Designing a nanobody against a DUF4351 domain-containing protein

The starting design is a nanobody that sits against a largely helical, acidic surface of its target, a DUF4351 domain-containing protein from Cyanophyceae. It makes contact mainly through CDR2 and CDR3, with help from CDR1 and the framework. All structures and binding effects described here are computed rather than measured.

Target sequence: MKLSPLFSQRLEEATQSGKQEGRREILENLLVFRFGQLDDQLEVIIEQIMELPKEDLNRLILKLSSLSRDELLARFGGKN

Starting nanobody: QVQLQESGGGLVAAGGSLRLSCAASGNISSFNMLGWYRQAPGKERELVASIYSQGIIYYADSVKGRFTISRDNAKNTVYLAMASLKPEDTAVYYCAARYRTLGGGGGLIVRSIYYWGQGTQVTVSS

The predicted pose of the binder on its target:
């Protein structure tokens, strides 16, 4: 059974709207797991990471286990 | 439950300025993030600017240097001053407040609750 065109459009809009929040939540949990808390500096870093092209984001996620907090701050933090 | 109401949107020529306000029905100092999002037709809602509980501020690269976020805790109000507006800034602007429980005492899952305003339209003509 196929969904109606209107329902399919609504579902796609909801999925698209949720992608940024889902990505943000994944990053939030990874940083809490890695560093134990999510302070304001890490919050800004998350938003800067979210601005990366998806390919660069994927490469960064693979490296998160090896990056220090200072390395993240050097790459992203301090520019407000 | 917190209610947020945006105001200050409208039509403005490119290069112009607008100041958005967001009045909250509750104490805004209790949120871990206050921010402005925008959504243009056919695009995902995107974070434009945010203030965090200790006062650190984020701006999206597309607005850095042109937009200024601020808050007035006594008035329970968040502001977005927009200058040097471009047609690309045309969007519905939403005020947001986020309450979050962090995974400190052994909780490893971040949980967030967002409160959203109804939105205010900003249209920048060329």
């Amino acid at each position: 059974m196929k969904l109606s065109p209107l329902f399919s459009q609504r579902l796609e809009e909801a999925t698209q709207s949720g992608k940024q929040e889902g990505r943000r939540e994944i990053l939030e949990n990874l940083l809490v797991f890695r560093f134990g808390q999510l302070d304001d500096q890490l919050e800004v870093i998350i938003e800067q990471i979210m601005e990366l092209p998806k390919e660069d984001l994927n490469r960064l996620i693979l490296k998160l286990s090896s990056l220090s907090r200072d390395e993240l701050l050097a790459r992203f933090g301090g520019k407000n | 439950q917190v209610q947020l109401q945006e105001s200050g949107g409208g039509l403005v020529a490119a290069g112009g300025s607008l100041r958005l306000s967001c009045a909250a029905s509750g104490n805004i100092s209790s949120f871990n993030m206050l921010g402005w999002y925008r959504q243009a037709p056919g695009k995902e809602r995107e974070l434009v600017a945010s203030i965090y509980s200790q006062g650190i501020i984020y701006y999206a690269d597309s607005v850095k240097g042109r937009f200024t976020i601020s808050r007035d805790n006594a008035k329970n109000t968040v502001y977005l001053a927009m200058a040097s507006l471009k047609p690309e800034d045309t969007a519905v602007y939403y005020c947001a407040a986020r309450y979050r429980t962090l995974g400190g005492g052994g909780g490893l899952i971040v949980r967030s609750i967002y409160y959203w305003g109804q939105g205010t339209q900003v249209t920048v003509s060329s």

Residues are numbered sequentially along each chain, not by an antibody scheme. Each mutant is compared with the parent sequence, meaning the best design so far.

What happens on changing the binder's Ile56 to Met, where the CDR2 isoleucine rests against the target's Asp40 and Gln41? The substitution is predicted to boost binding and is carried forward. Met56 keeps those contacts, reaches target Val44 and adds a backbone hydrogen bond to Asp40, as does binder Ser53. A longer, more flexible side chain may let the loop settle closer.

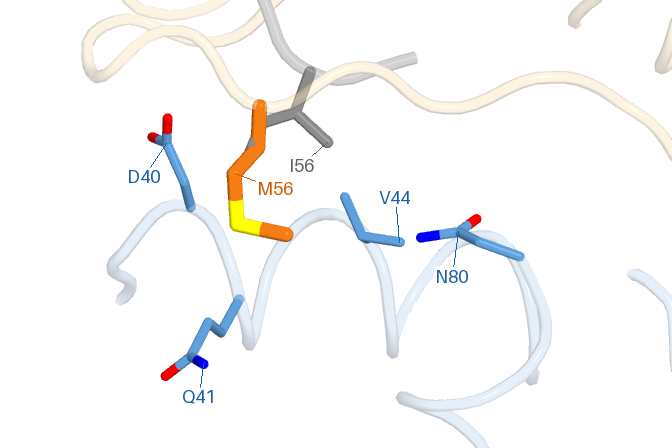
Ile56 to Met, with the old side chain in gray, the new one in orange, and target Asp40, Gln41, Val44 and Asn80 in blue. The close-ups each come from a single predicted structure, whose polar contacts are dashed; the discussion ignores those that don't recur across predictions.

In CDR3, Arg98 forms salt bridges with target Glu28 and Glu43 and lies near target Arg24. What does changing Arg98 to Lys do? Predicted affinity rises, and Lys98 joins the parent sequence. The salt bridges survive while the close approach to Arg24 disappears, suggesting that lysine keeps the attraction with less repulsion.

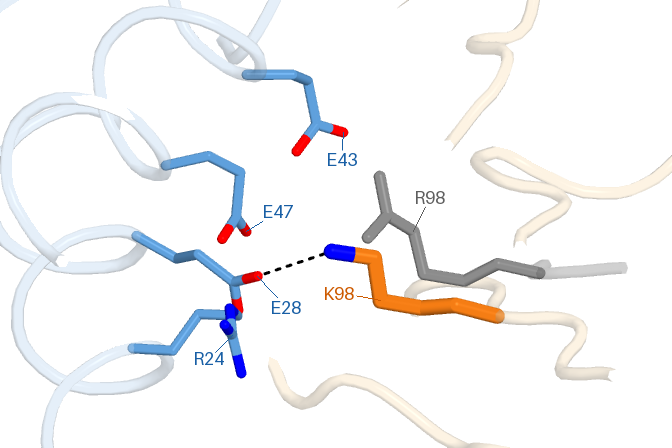
Arg98 to Lys, with target Arg24, Glu28, Glu43 and Glu47.

How does the binder respond to Met56 to Glu, given that the methionine touches target Asp40, Gln41 and Val44? The mutant scores level with the parent sequence, so Met56 stays. Glu56 holds on to Asp40 alone, and binder Ser53 loses its hydrogen bonds there, apparently at little cost.

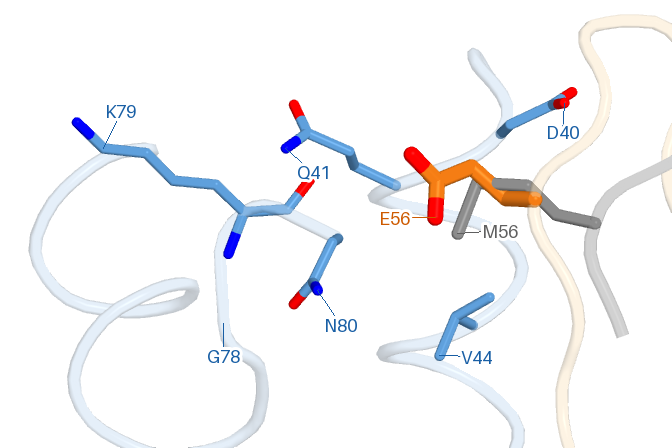
Met56 to Glu, with target residues including Asp40, Gln41 and Val44.

The binder's Arg100 pairs with target Glu28 and Glu43 and leans on Leu38. What follows from Arg100 to Glu? It is predicted to destabilize the complex severely and is dropped. The salt bridges give way to a negative charge beside both glutamates, which probably turns attraction into repulsion.

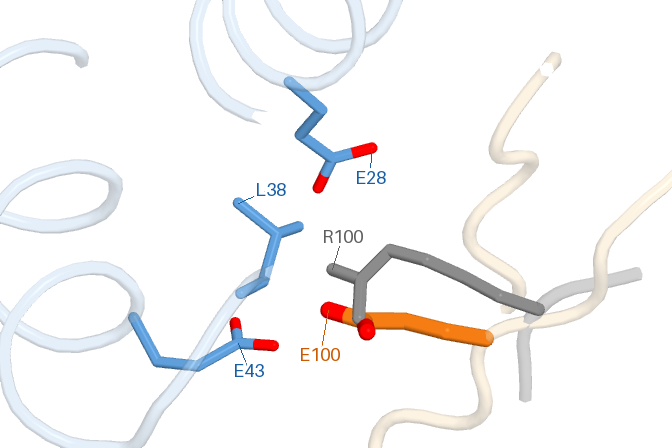
Arg100 to Glu, with target Glu28, Leu38 and Glu43.

What about Ser53 to Asn in CDR2, where the serine hydrogen-bonds to target Asp40 through backbone and side chain? Predicted affinity holds steady, and Ser53 remains. Asn53 keeps only the backbone bond, so the hydroxyl seems dispensable.

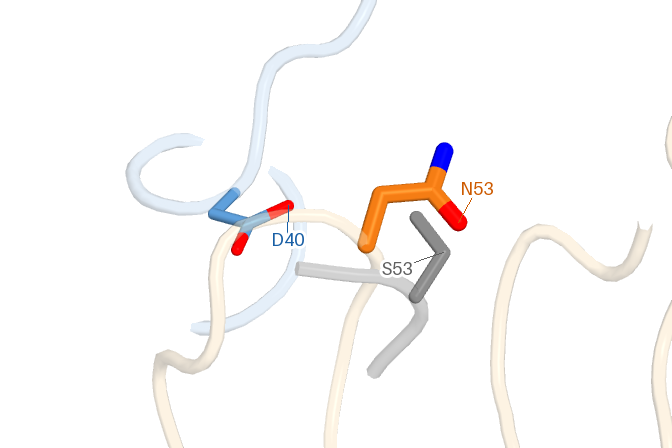
Ser53 to Asn, with target Asp40.

The binder's Tyr114 hydrogen-bonds to target Glu21. How does Tyr114 to Trp fare? The mutant is expected to bind about as well and is not adopted. Tryptophan only grazes Glu21, which suggests that another large ring can serve without the hydrogen bond.

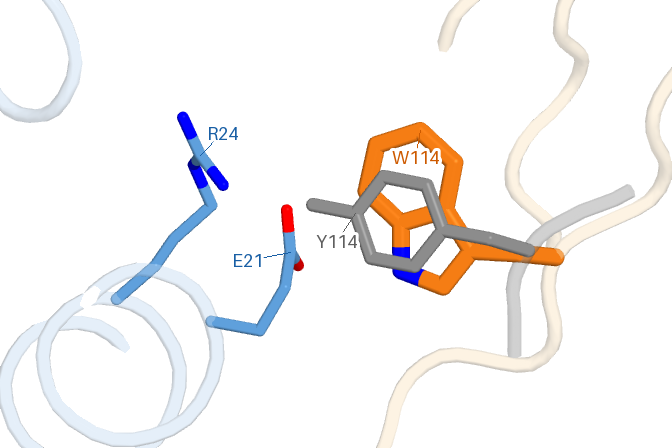
Tyr114 to Trp, with target Glu21 and Arg24.

And Tyr114 to His, starting from the same bond to target Glu21? This mutant scores far below the parent sequence and is discarded. Histidine also makes scant contact with Glu21, and backbone bonds vanish from binder Ser53 to target Asp40 and from binder Ile109 to target Asn29. Tryptophan gives up the Glu21 bond without penalty, so the cause may lie in histidine's smaller, more polar ring or in those distant losses.

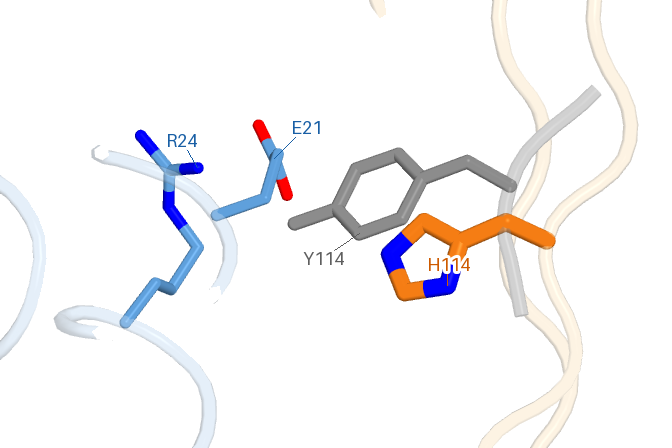
Tyr114 to His, with target Glu21 and Arg24.

In CDR3, Ser112 hydrogen-bonds to target Glu28. What does Ser112 to Asp bring? Predicted binding is essentially unchanged, and serine stays. Asp112 gains a backbone bond to target Glu25 but puts its charge near Glu25 and Glu28, effects that may cancel.

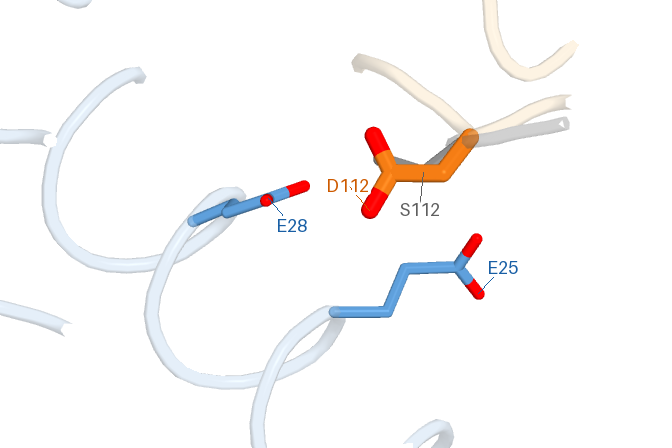
Ser112 to Asp, with target Glu25 and Glu28.

The binder's Tyr52 lies across target Asp40, Glu43 and Val44. What is the effect of Tyr52 to Arg? Predicted affinity falls sharply, and the tyrosine is retained. The mutant cannot be placed reliably on the target, so there are no new contacts to interpret. The ring plausibly provides a fit that a positive charge cannot replace, even among acidic neighbors.

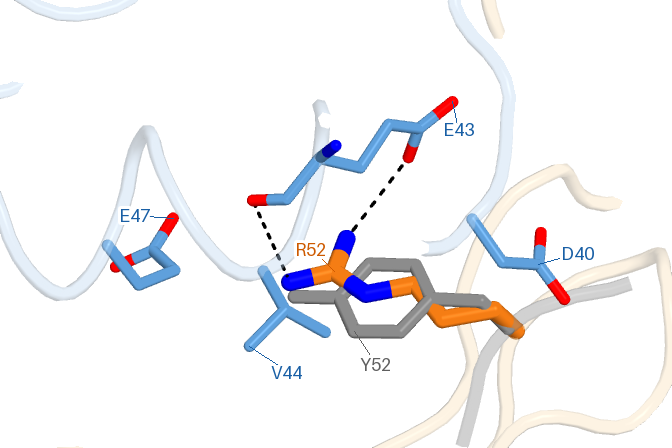
Tyr52 to Arg, with target Asp40, Glu43, Val44 and Glu47.

Nearby in CDR2, Gln54 touches target Asp40 and makes a backbone hydrogen bond to it. How does Gln54 to Arg compare? It scores about the same and is not kept. Arg54 repeats those contacts without forming a salt bridge, so the backbone probably matters more here than the side chain.

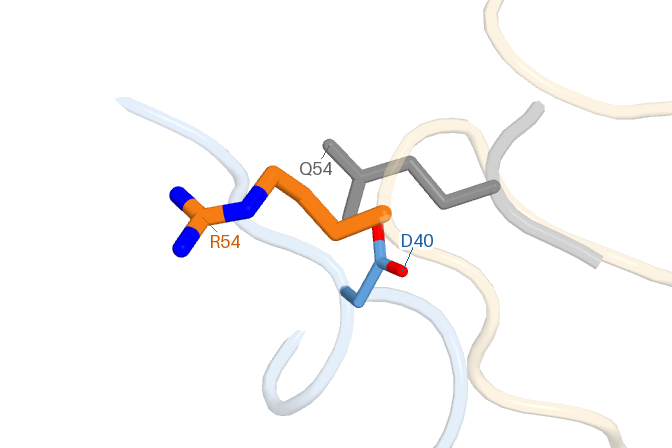
Gln54 to Arg, with target Asp40.

What comes of Tyr114 to Leu, at the binder tyrosine that bonds to target Glu21? Predicted affinity barely moves, leaving Tyr114 in place. Leucine nestles against Glu21, while binder Arg45 gains a backbone bond to target Ser17 and binder Ser53 loses its side-chain bond to target Asp40. With tyrosine, tryptophan and leucine all outscoring histidine, the position appears to favor hydrophobic bulk.

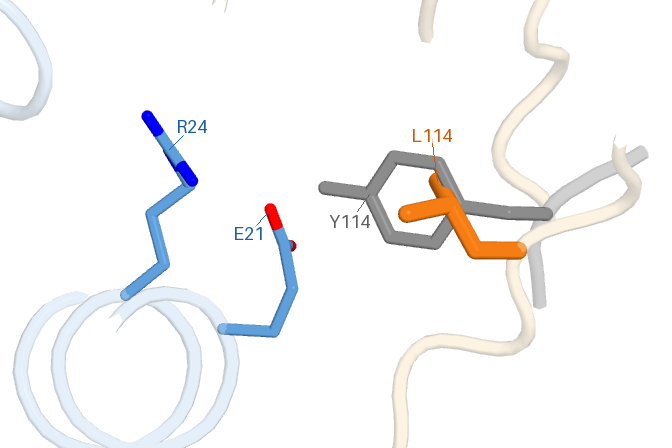
Tyr114 to Leu, with target Glu21 and Arg24.

The binder's Met56 spans target Asp40, Gln41 and Val44. Does Met56 to Lys make a difference? The mutant is expected to be a comparable binder, so methionine remains. Lysine reproduces the same contacts. Since methionine, glutamate and lysine score alike, their edge over isoleucine may come from flexibility and a lack of branching near the backbone, regardless of charge.

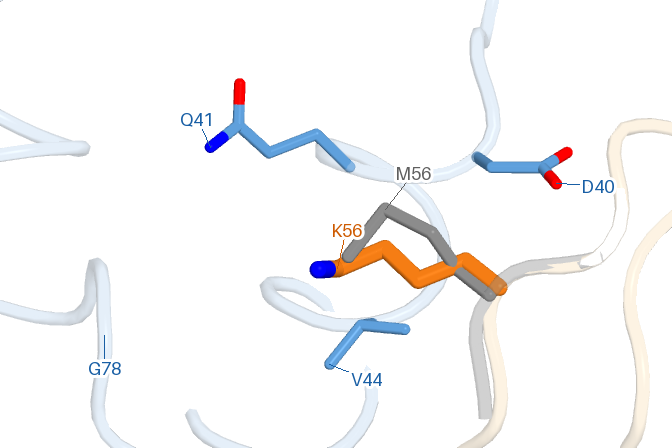
Met56 to Lys, with target Asp40, Gln41, Val44 and Gly78.

In CDR2, Tyr58 rests on target Val44, Glu47 and Glu51 and hydrogen-bonds to Glu51. Where does Tyr58 to Phe lead? It is predicted to stabilize the complex and enters the parent sequence. Phe58 loses the hydrogen bond but keeps the packing and also touches target Gln48. Without the hydroxyl, the ring may be freer to seat itself along the helix.

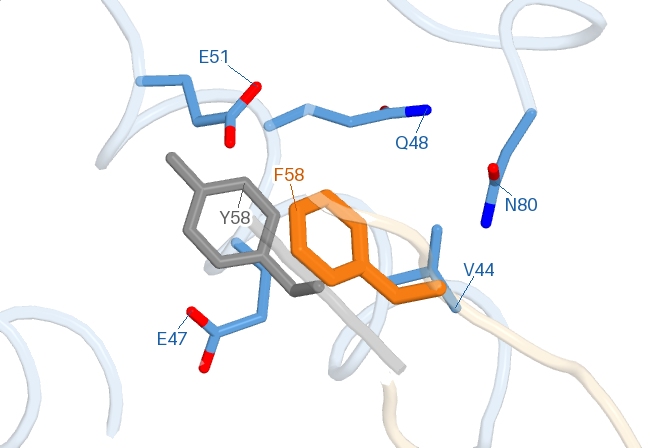
Tyr58 to Phe, with target Val44, Glu47, Gln48, Glu51 and Asn80.

What results from Ser112 to Lys, at the binder serine bonded to target Glu28? The substitution is predicted to diminish binding and is set aside. Lys112 forms salt bridges with target Glu21 and Glu28, but backbone bonds are lost from binder Gly55 and Met56 to target Asp40, and from binder Ile109 to target Asn29. Accommodating the long side chain may shift the nanobody, costing more than the bridges return.

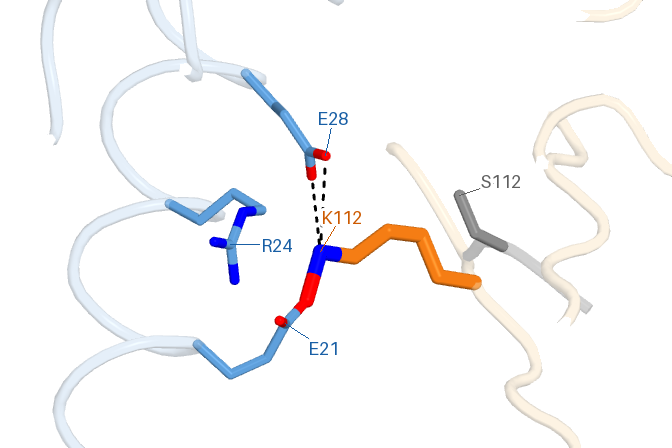
Ser112 to Lys, with target Glu21, Arg24 and Glu28.

In CDR1, Asn32 now only brushes target Glu43. What does Asn32 to Arg change? The mutant scores on a par with the parent sequence and is not carried forward. Yet Arg32 forms salt bridges with target Asp40 and Glu43 and hydrogen-bonds to the backbone of Leu38 and Asp39. These contacts do not explain the flat result.

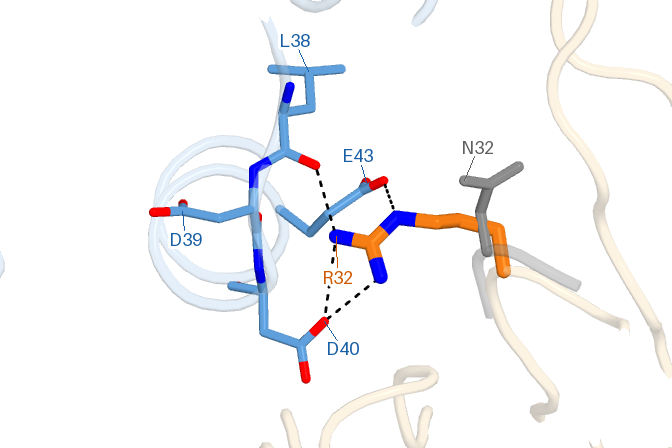
Asn32 to Arg, with target Leu38, Asp39, Asp40 and Glu43.

The binder's Lys98 bridges target Glu28 and Glu43. With Phe58 present, how does Lys98 to Arg perform? The mutant is expected to be a weaker binder, so lysine stays. Arginine keeps the bridges but again approaches target Arg24, and binder Ile109 loses contact with target Phe33. This supports the earlier inference about repulsion.

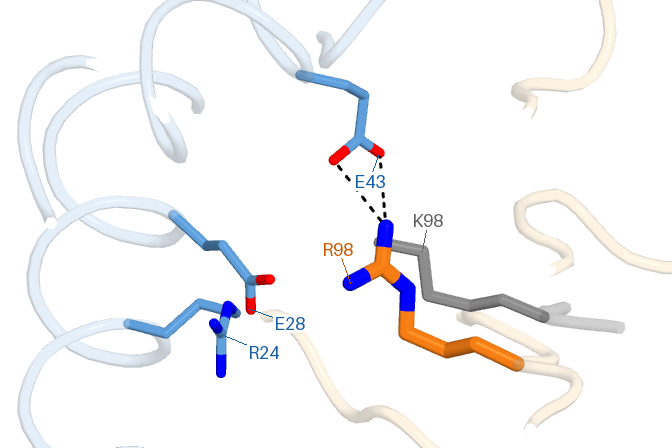
Lys98 to Arg, with target Arg24, Glu28 and Glu43.

The best design overall combines Ile56 to Met, Arg98 to Lys and Tyr58 to Phe. It scores far above the starting design, and its interface is predicted with confidence.

Final nanobody: QVQLQESGGGLVAAGGSLRLSCAASGNISSFNMLGWYRQAPGKERELVASIYSQGMIFYADSVKGRFTISRDNAKNTVYLAMASLKPEDTAVYYCAAKYRTLGGGGGLIVRSIYYWGQGTQVTVSS

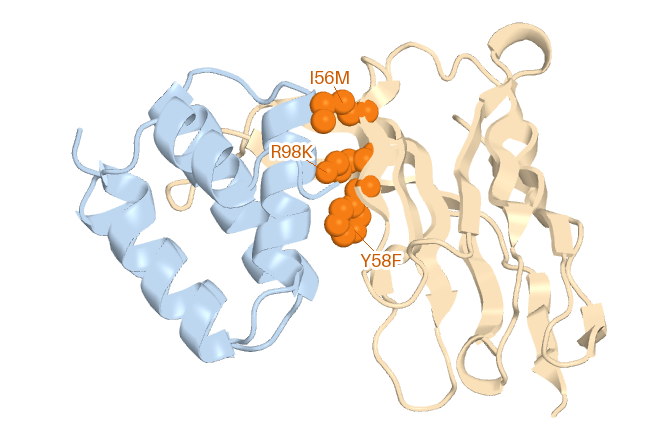
The final complex, with the target in pale blue, the binder in pale orange and the side chains that differ from the start as orange spheres.

Against this target, the predictions favor positive charge at binder positions 98 and 100, facing target Glu28 and Glu43, with lysine at 98 apparently better suited to the nearby Arg24. In CDR2 they favor tyrosine at 52, a flexible side chain at 56 and phenylalanine at 58, all gathered around target Val44, while residues 53 to 56 make backbone bonds to target Asp40. In CDR3, Ile109 and Val110 cover target Val32 and make backbone bonds to Asn29, though neither is varied here. Position 112 does best with a short side chain, and 114 with a sizeable, mostly hydrophobic one.

The predictions argue against glutamate at 100, arginine at 52, histidine at 114 and lysine at 112. Although the surface is acidic, none of the added positive charges improves predicted binding, so a new salt bridge should be weighed against the packing and backbone bonds it might disturb.